# A nanobody against a Chloroflexi recombinase domain protein

The target is the resolvase/invertase-type recombinase catalytic domain-containing protein of Chloroflexi bacterium ADurb.Bin360.

Target sequence: MDELNLTGKRIAFYTRSRDLEPDFGRAMQEDGCADFVTRHGGSITQRFADVKVSGEYPHAFPGLTALEQACIAGEVDYIVVYSSDRIMRNRAQWSHLHAILDTGVEILFATENLVLQRSPETA

Starting nanobody, numbered sequentially along the chain: QVQLQESGGGLEQAGDSLRLSCAASGLTLSTNNMGWFRQAPGKEREFVAYIISSLGAIYYTNSVKGRFTISRDNAKNTVYLQMNSLKPEDTAVYYCARSRTDGLGVFRLPDFYWGQGTQVTVSS

Predicted complex (target, then binder):
């Protein structure tokens, strides 16, 4: 009824980490998201990543771009992200979020226990 | 000064529906991001549902997804929370909130303007 059920769903993990300790940060985020998804009956089926280089202000997110394309292609049911700041903090990410949400894919935030979805009023 | 007025709270039976309204007024047009929090007795205020106008998107806490629907009438500057399939654990004071910023995050409670709250009580 109101419980999230991810059984049989195609679930894309997205992460953004810094290059100084990219394996540790990525592993922690992936472990948290995998635990969240498993508790709801699912498993991560695809993985996408971006790495922020120290001292750089990125304006391109190739991992997020690839994730967007997978959503447009109808290959993704849910995206799981560790926390909202991984995908929303940089305004350059917002156009990707618009495109992803337009496909009907929903974004799950594991640590915040939230779901983000397209508003039916703005379709 | 921004003011938020909630209405529509009441006593319901489990399984019933209830619709809350929140009218916003004031001179400062700080943001279009609005939503609902709730606070049960002895618990911290928790997030329920929130509209991100700049993204045309909605956050829900997972425990209400599929049961509660947030909507907005921009002409009336009013936000609604349609609560279906009510459960006793939904019993709380429901607060309307309006963000002081146009950011996408919903997690900094001091960054909101708050209403006075409306009581929702759900008996089994």
């Amino acid at each position: 009824m109101d419980e999230l059920n991810l059984t049989g769903k195609r679930i894309a993990f997205y992460t953004r980490s810094r290059d100084l300790e990219p394996d540790f940060g990525r592993a922690m985020q992936e472990d948290g998201c995998a635990d969240f998804v498993t508790r709801h009956g699912g498993s991560i089926t695809q993985r996408f990543a971006d790495v922020k280089v120290s001292g750089e202000y990125p304006h391109a997110f190739p991992g997020l771009t690839a994730l967007e394309q997978a959503c447009i292609a109808g290959e993704v049911d849910y995206i799981v992200v560790y926390s909202s700041d991984r995908i929303m903090r940089n305004r350059a990410q917002w156009s990707h979020l618009h495109a992803i949400l337009d496909t009907g894919v929903e974004i799950l935030f594991a640590t915040e226990n939230l779901v983000l979805q397209r508003s039916p009023e703005t379709a | 000064q921004v003011q938020l007025q909630e209405s529509g709270g009441g006593l319901e039976q489990a399984g019933d529906s209830l619709r809350l309204s929140c009218a916003a007024s004031g001179l400062t047009l700080s943001t279009n991001n609005m939503g609902w929090f709730r606070q049960a007795p002895g618990k911290e205020r928790e997030f329920v549902a929130y509209i991100i106008s700049s993204l045309g998107a909605i956050y829900y806490t997972n425990s209400v997804k599929g049961r509660f629907t947030i909507s907005r009438d921009n002409a009336k500057n009013t936000v609604y929370l349609q609560m279906n399939s009510l459960k006793p654990e939904d019993t709380a004071v429901y607060y309307c909130a309006r963000s002081r910023t146009d950011g996408l995050g919903v997690f900094r409670l001091p960054d909101f303007y708050w209403g006075q709250g409306t009581q929702v009580t759900v008996s089994s």

All structures and binding outcomes described here are computed predictions, not measurements.

1. The mutant I58L+G105L+F107Q ranks better than the starting nanobody and becomes the parent sequence. In CDR2, L58 keeps the isoleucine's backbone hydrogen bond to target Q117 and its contact with target S119. In CDR3, L105 reaches target S84 and D85, where glycine made no lasting contact, and Q107 trades an aromatic contact with target L114 for a hydrogen bond to target E112. Binder residues 55 and 56 lose their backbone hydrogen bonds to target R118. The new CDR3 contacts may explain the gain, but no single mutation can be credited.

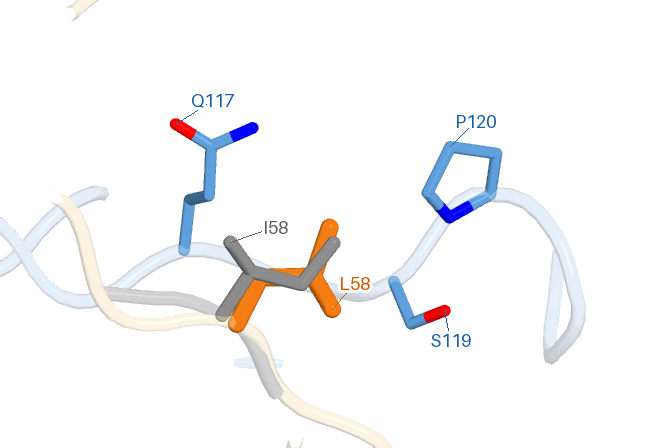
I58L beside target Q117, S119 and P120, with the old side chain in gray, the new one in orange and target residues in blue. Only one of the repeated predictions is pictured each time, with dashes for its possible hydrogen bonds; the description keeps to bonds found in a majority of the models.

2. L104V+L105Q ranks far worse, and the parent sequence stays. In the parent, these CDR3 leucines lie against the target, L104 at M88 and W94, and L105 at S84 and D85. The mutant cannot be placed reliably, so its contacts are unknown. Shortening one leucine and making the other polar plausibly removes too much nonpolar surface.

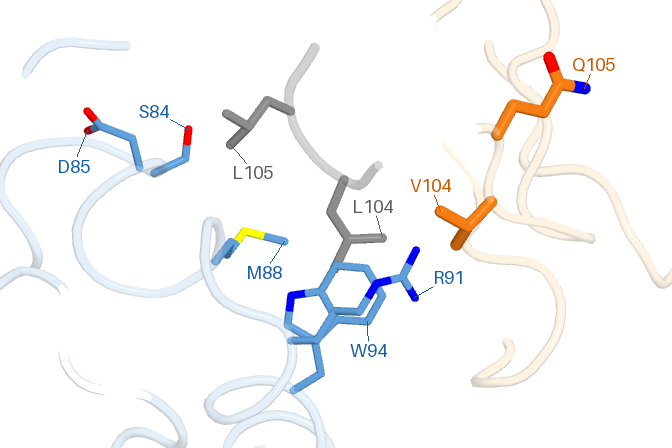
L104V+L105Q laid onto the parent's pose, near target S84, D85, M88, R91 and W94.

3. L55I+Y59N is predicted to bind much more weakly and is discarded. Both CDR2 residues normally cover hydrophobic parts of the target: L55 meets helix residues W94, L97, H98 and L101, while Y59 meets M88, F109, L114 and L116. The β-branched isoleucine and the small, polar asparagine only graze the surface. The nanobody moves, and its T61 and K65 lose hydrogen bonds to target N113 and Q117. Poorer filling of either patch could be responsible.

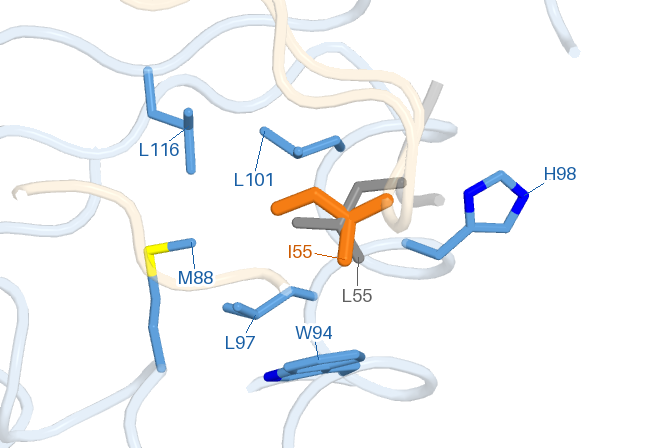
L55I with target M88, W94, L97, H98, L101 and L116.

4. The pair L55P+L104Y is computed to be strongly unfavorable, leaving the parent unchanged. P55 lets go of the target helix, and Y104 leaves target M88 and W94 for a faint contact with target L114. As the nanobody repositions, its A57 and Y59 part from target L116 and M88, respectively. Proline restricts the backbone and tyrosine needs more room than leucine, so either may disturb the fit around target W94.

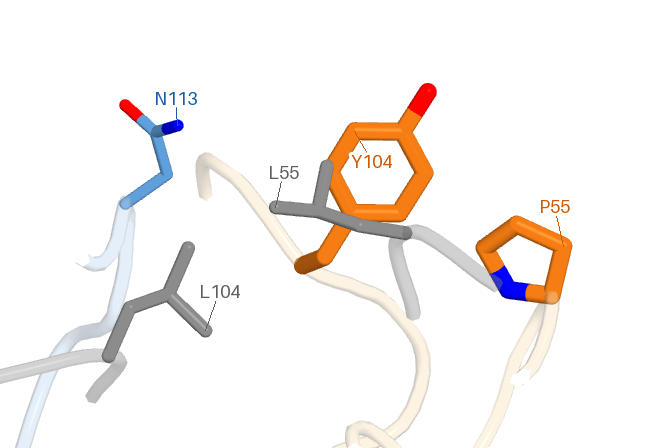
L55P+L104Y near target N113, with the old binder laid onto the new pose.

5. With I52L+A57S+Y59W, the design ranks far worse and is set aside. In the parent CDR2, I52 lies at the edge of target M88 and L116, A57 rests on target L116, and Y59 covers the adjoining hydrophobic patch. No dependable complex emerges for the mutant. Reshaping all these neighbors of target L116 together, with added polarity and bulk, may be more than the site can accommodate.

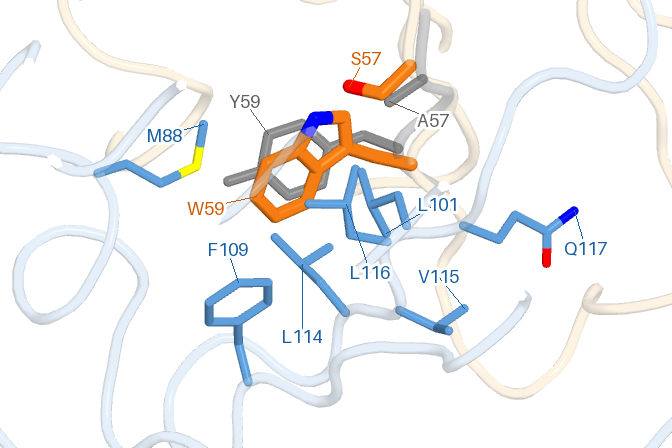
A57S+Y59W with target M88, L101, F109, L114, V115, L116 and Q117.

6. S99G is predicted to be helpful and is carried into the parent sequence. Neither serine nor glycine at this CDR3 position engages the target, but other contacts rearrange. Binder I52 gains target W94, binder L104 trades target W94 for S84, and binder L105 now lies against target L114. The benefit appears indirect, perhaps because glycine permits backbone angles that let the loop settle more comfortably.

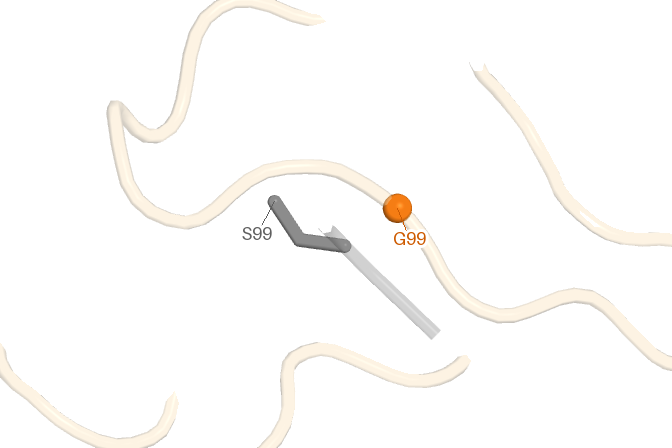
S99G, with no target residue close enough to be drawn.

7. Y59W+L105T is expected to hurt binding and is not kept. Tryptophan retains the tyrosine's partners and adds target V115, whereas T105 gives up target L114 and only brushes target S84. Binder I52 and L55 lose target W94, although binder L104 regains it and the backbone hydrogen bonds to target R118 return. The larger ring may displace its neighbors, or the smaller threonine may cover too little.

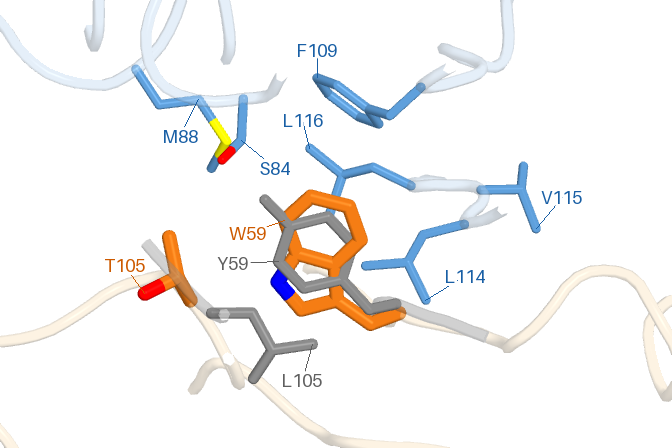
Y59W+L105T with target S84, M88, F109, L114, V115 and L116.

8. S54F+L58I ranks far worse, so the parent stands. Both CDR2 mutations add local contact: F54 leans on target W94, which serine hardly reached, and I58 adds target P120 while preserving the backbone bond to target Q117. Elsewhere, binder I52 loses target W94, and framework N62 and K65 lose hydrogen bonds to target N113 and Q117. The local gains seem to come at the expense of the wider fit.

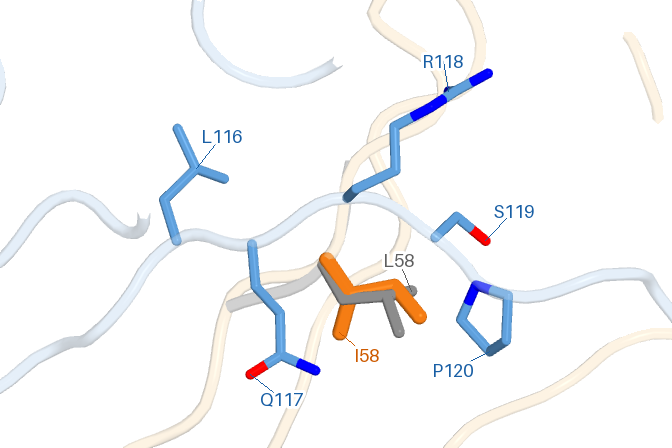
L58I with target L116, Q117, R118, S119 and P120.

9. G56L+Y59F is predicted to bind more tightly and becomes the parent sequence. L56 keeps the glycine's backbone hydrogen bond to target S119 and adds side-chain contact with T122 and A123 at the target's C-terminus. F59 holds target M88, F109, L114 and L116 and adds V115, and a ring without a hydroxyl plausibly suits these nonpolar neighbors. The gain comes despite some losses, including the contact of binder L55 with target L101 and a hydrogen bond from binder N62 to target N113.

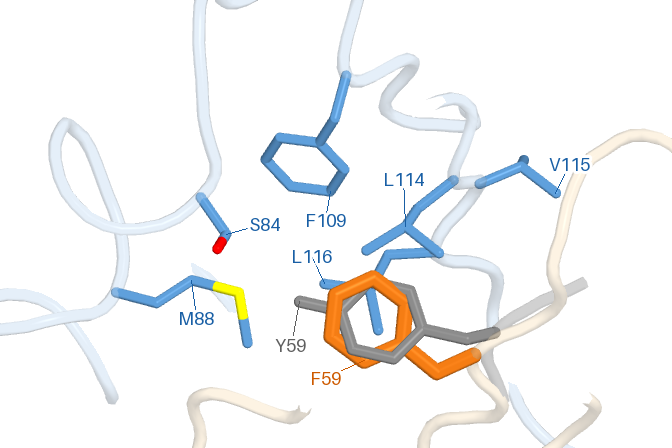
Y59F with target S84, M88, F109, L114, V115 and L116.

10. L56D+F59Y+G103N ranks about level with the parent, which is retained. D56 loses target T122 and A123, but its backbone gains a hydrogen bond to target R118, as does that of binder L55. Y59 keeps the phenylalanine's partners, and binder L58 reaches target P120. In CDR3, N103 skims target W94 just as glycine does. Gains and losses may offset each other.

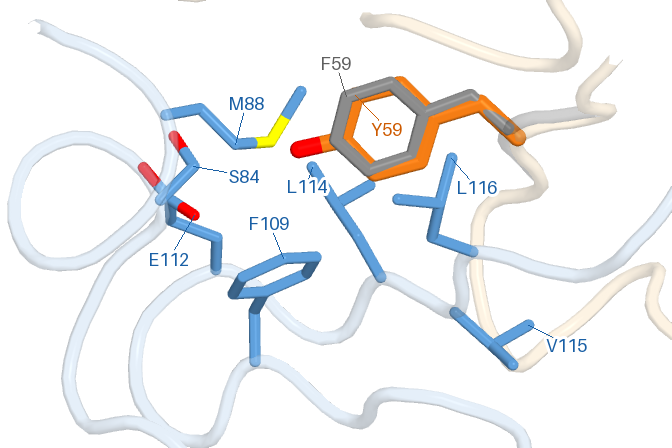
F59Y with target S84, M88, F109, E112, L114, V115 and L116.

11. S53N is computed to be unfavorable and is dropped. This CDR2 position has no persistent contact with the target as either residue. Next to it, binder S54 gains contact with target W94 while binder L55 loses target H98. A small rearrangement of the loop may be the cause, though the contacts do not settle the matter.

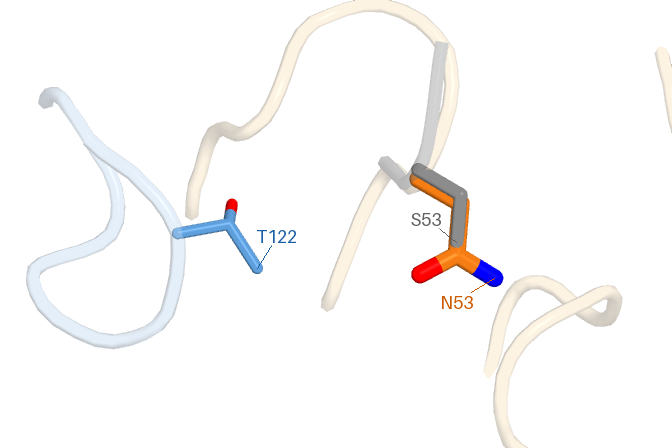
S53N near target T122.

12. L56D alone ranks worse, and the parent keeps its leucine. The backbone still pairs with target S119 and gains a hydrogen bond to target R118, but the side chain no longer covers target T122 and A123. Nonpolar contact with the target's tail appears to be worth more than the extra bond.

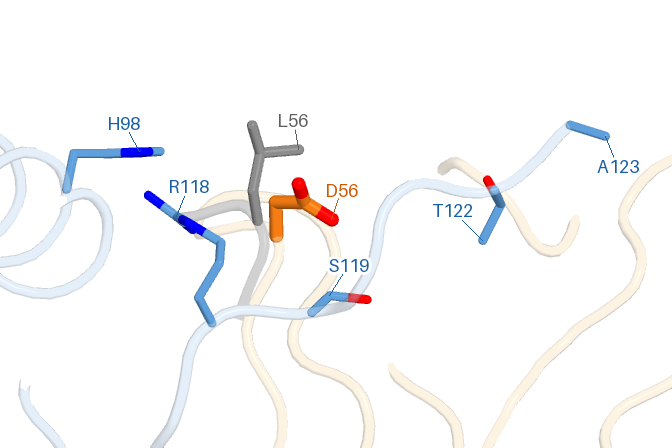
L56D with target H98, R118, S119, T122 and A123.

13. L56S+F59Y is predicted to bind more weakly and is not adopted. Like aspartate, S56 maintains the backbone bond to target S119 but loses target T122 and A123. Y59 also loses target V115. Both mutations make the interface more polar, and their separate costs cannot be read from this mutant.

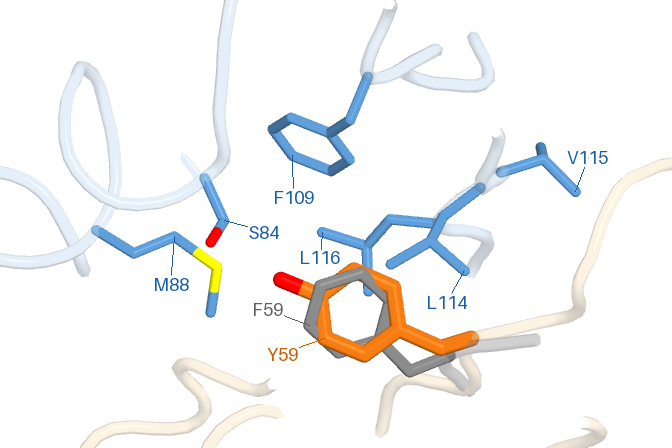
F59Y among target S84, M88, F109, L114, V115 and L116.

14. F59M+D102E+L105V is predicted to be harmless but brings no gain, so the parent stays. M59 holds target F109, L114 and L116 while releasing M88 and V115. In CDR3, E102 loses the aspartate's marginal contact with target R91 and W94, and V105 loses the leucine's contact with target S84 and D85. The level outcome suggests that these lost contacts are dispensable in this setting.

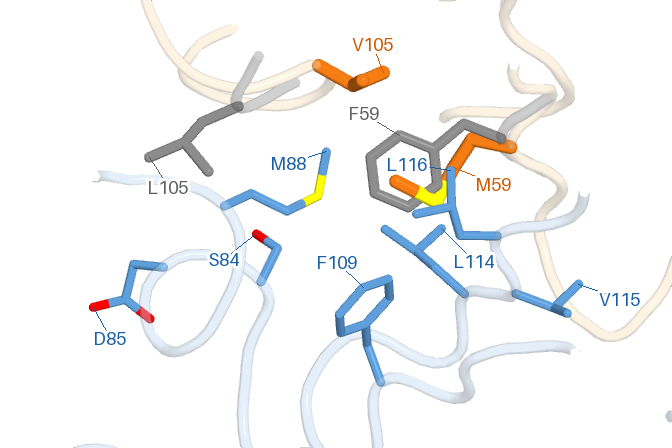
F59M+L105V with target S84, D85, M88, F109, L114, V115 and L116.

15. On its own, F59Y is expected to hurt and is not carried forward. Tyrosine retains target M88, F109, L114 and L116 but loses V115, and its hydroxyl may be costly to bury in this hydrophobic patch. Since L56D and F59Y each rank worse alone, G103N may compensate in mutant 10, although its own contacts do not show how.

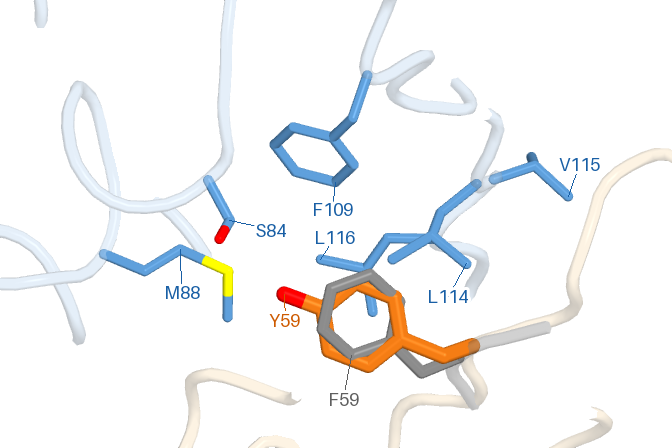
F59Y beside target S84, M88, F109, L114, V115 and L116.

16. I51H+L104R+V106Y ranks worse, and the parent is unchanged. In CDR2, H51 makes hydrogen bonds to target S119 and E121, where isoleucine made no regular contact. In CDR3, R104 abandons target M88 and W94, and Y106 swaps a faint contact with target L114 for one with target S84. The new polar bonds may fail to repay the loss of leucine from a hydrophobic site, but no mutation is isolated.

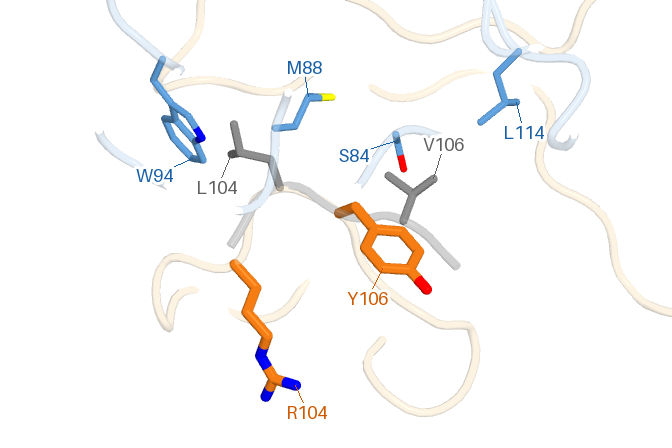
L104R+V106Y with target S84, M88, W94 and L114.

17. S53D+F59M is computed to be roughly neutral and does not replace the parent. D53, like serine, stays clear of the target. M59 lies against target M88, L114 and L116, giving up F109 and V115. Together with mutant 14, this suggests that a flexible nonpolar chain can stand in for the ring.

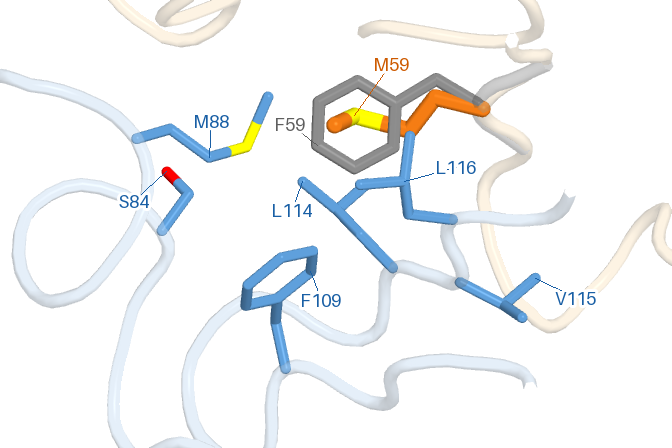
F59M with target S84, M88, F109, L114, V115 and L116.

18. S54T+A57G+D102N is predicted to be very harmful and is rejected. T54 remains at the fringe of target W94, and N102 at that of target R91 and W94. G57 lacks the methyl group that rests on target L116 and makes only glancing contacts. Binder K65 loses its hydrogen bond to target Q117, while binder N62 regains one to target N113. Lost packing and a looser backbone at position 57 are a plausible cause, though A57G is not tested alone.

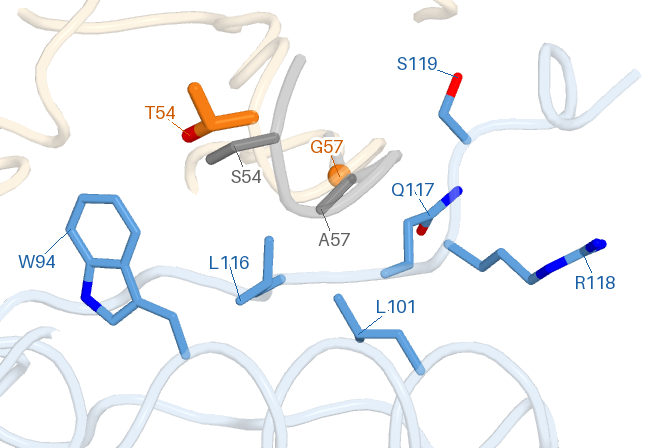
S54T+A57G with target W94, L101, L116, Q117, R118 and S119.

The best design overall is mutant 9, which carries G56L+I58L+Y59F+S99G+G105L+F107Q relative to the starting nanobody. It ranks far better than the start, and its interface is predicted with confidence.

Final sequence: QVQLQESGGGLEQAGDSLRLSCAASGLTLSTNNMGWFRQAPGKEREFVAYIISSLLALFYTNSVKGRFTISRDNAKNTVYLQMNSLKPEDTAVYYCARGRTDGLLVQRLPDFYWGQGTQVTVSS

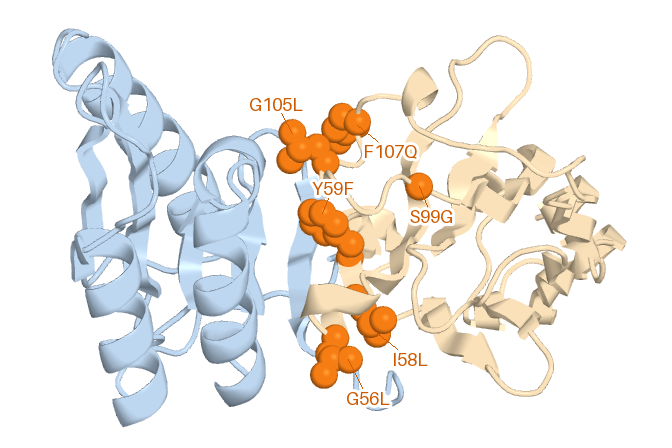
The whole final complex, with the target in pale blue, the binder in pale orange and the side chains that differ from the start as orange spheres.

The predictions favor a binder that pairs its backbone with the target's C-terminal strand and flanking loops. Binder residues 56, 58, 60 and 62 hydrogen-bond to the main chain of target S119, Q117, V115 and N113, respectively. The framework adds F47 against target L114, and salt bridges from K65 to target E106 and from K87 to target D2, though none of these framework positions is varied.

Around this pairing, the predictions favor nonpolar side chains of the appropriate size. Binder position 59 prefers phenylalanine to tyrosine against target M88, F109 and L114 to L116, with methionine tolerated in combinations. Position 56 prefers leucine against target T122 and A123. Binder L55 on the target helix, A57 on target L116 and L104 between target M88 and W94 are best retained, since every mutant altering them ranks worse, although always with other mutations present. Position 105 appears more forgiving, and glycine at 99 helps without touching the target.

The predictions disfavor polar replacements at these hydrophobic sites and asparagine at binder position 53. Mutants that place larger aromatic rings at binder positions 54, 59 or 104 also fare poorly. An added contact or hydrogen bond is no assurance of a better design when the surrounding fit suffers.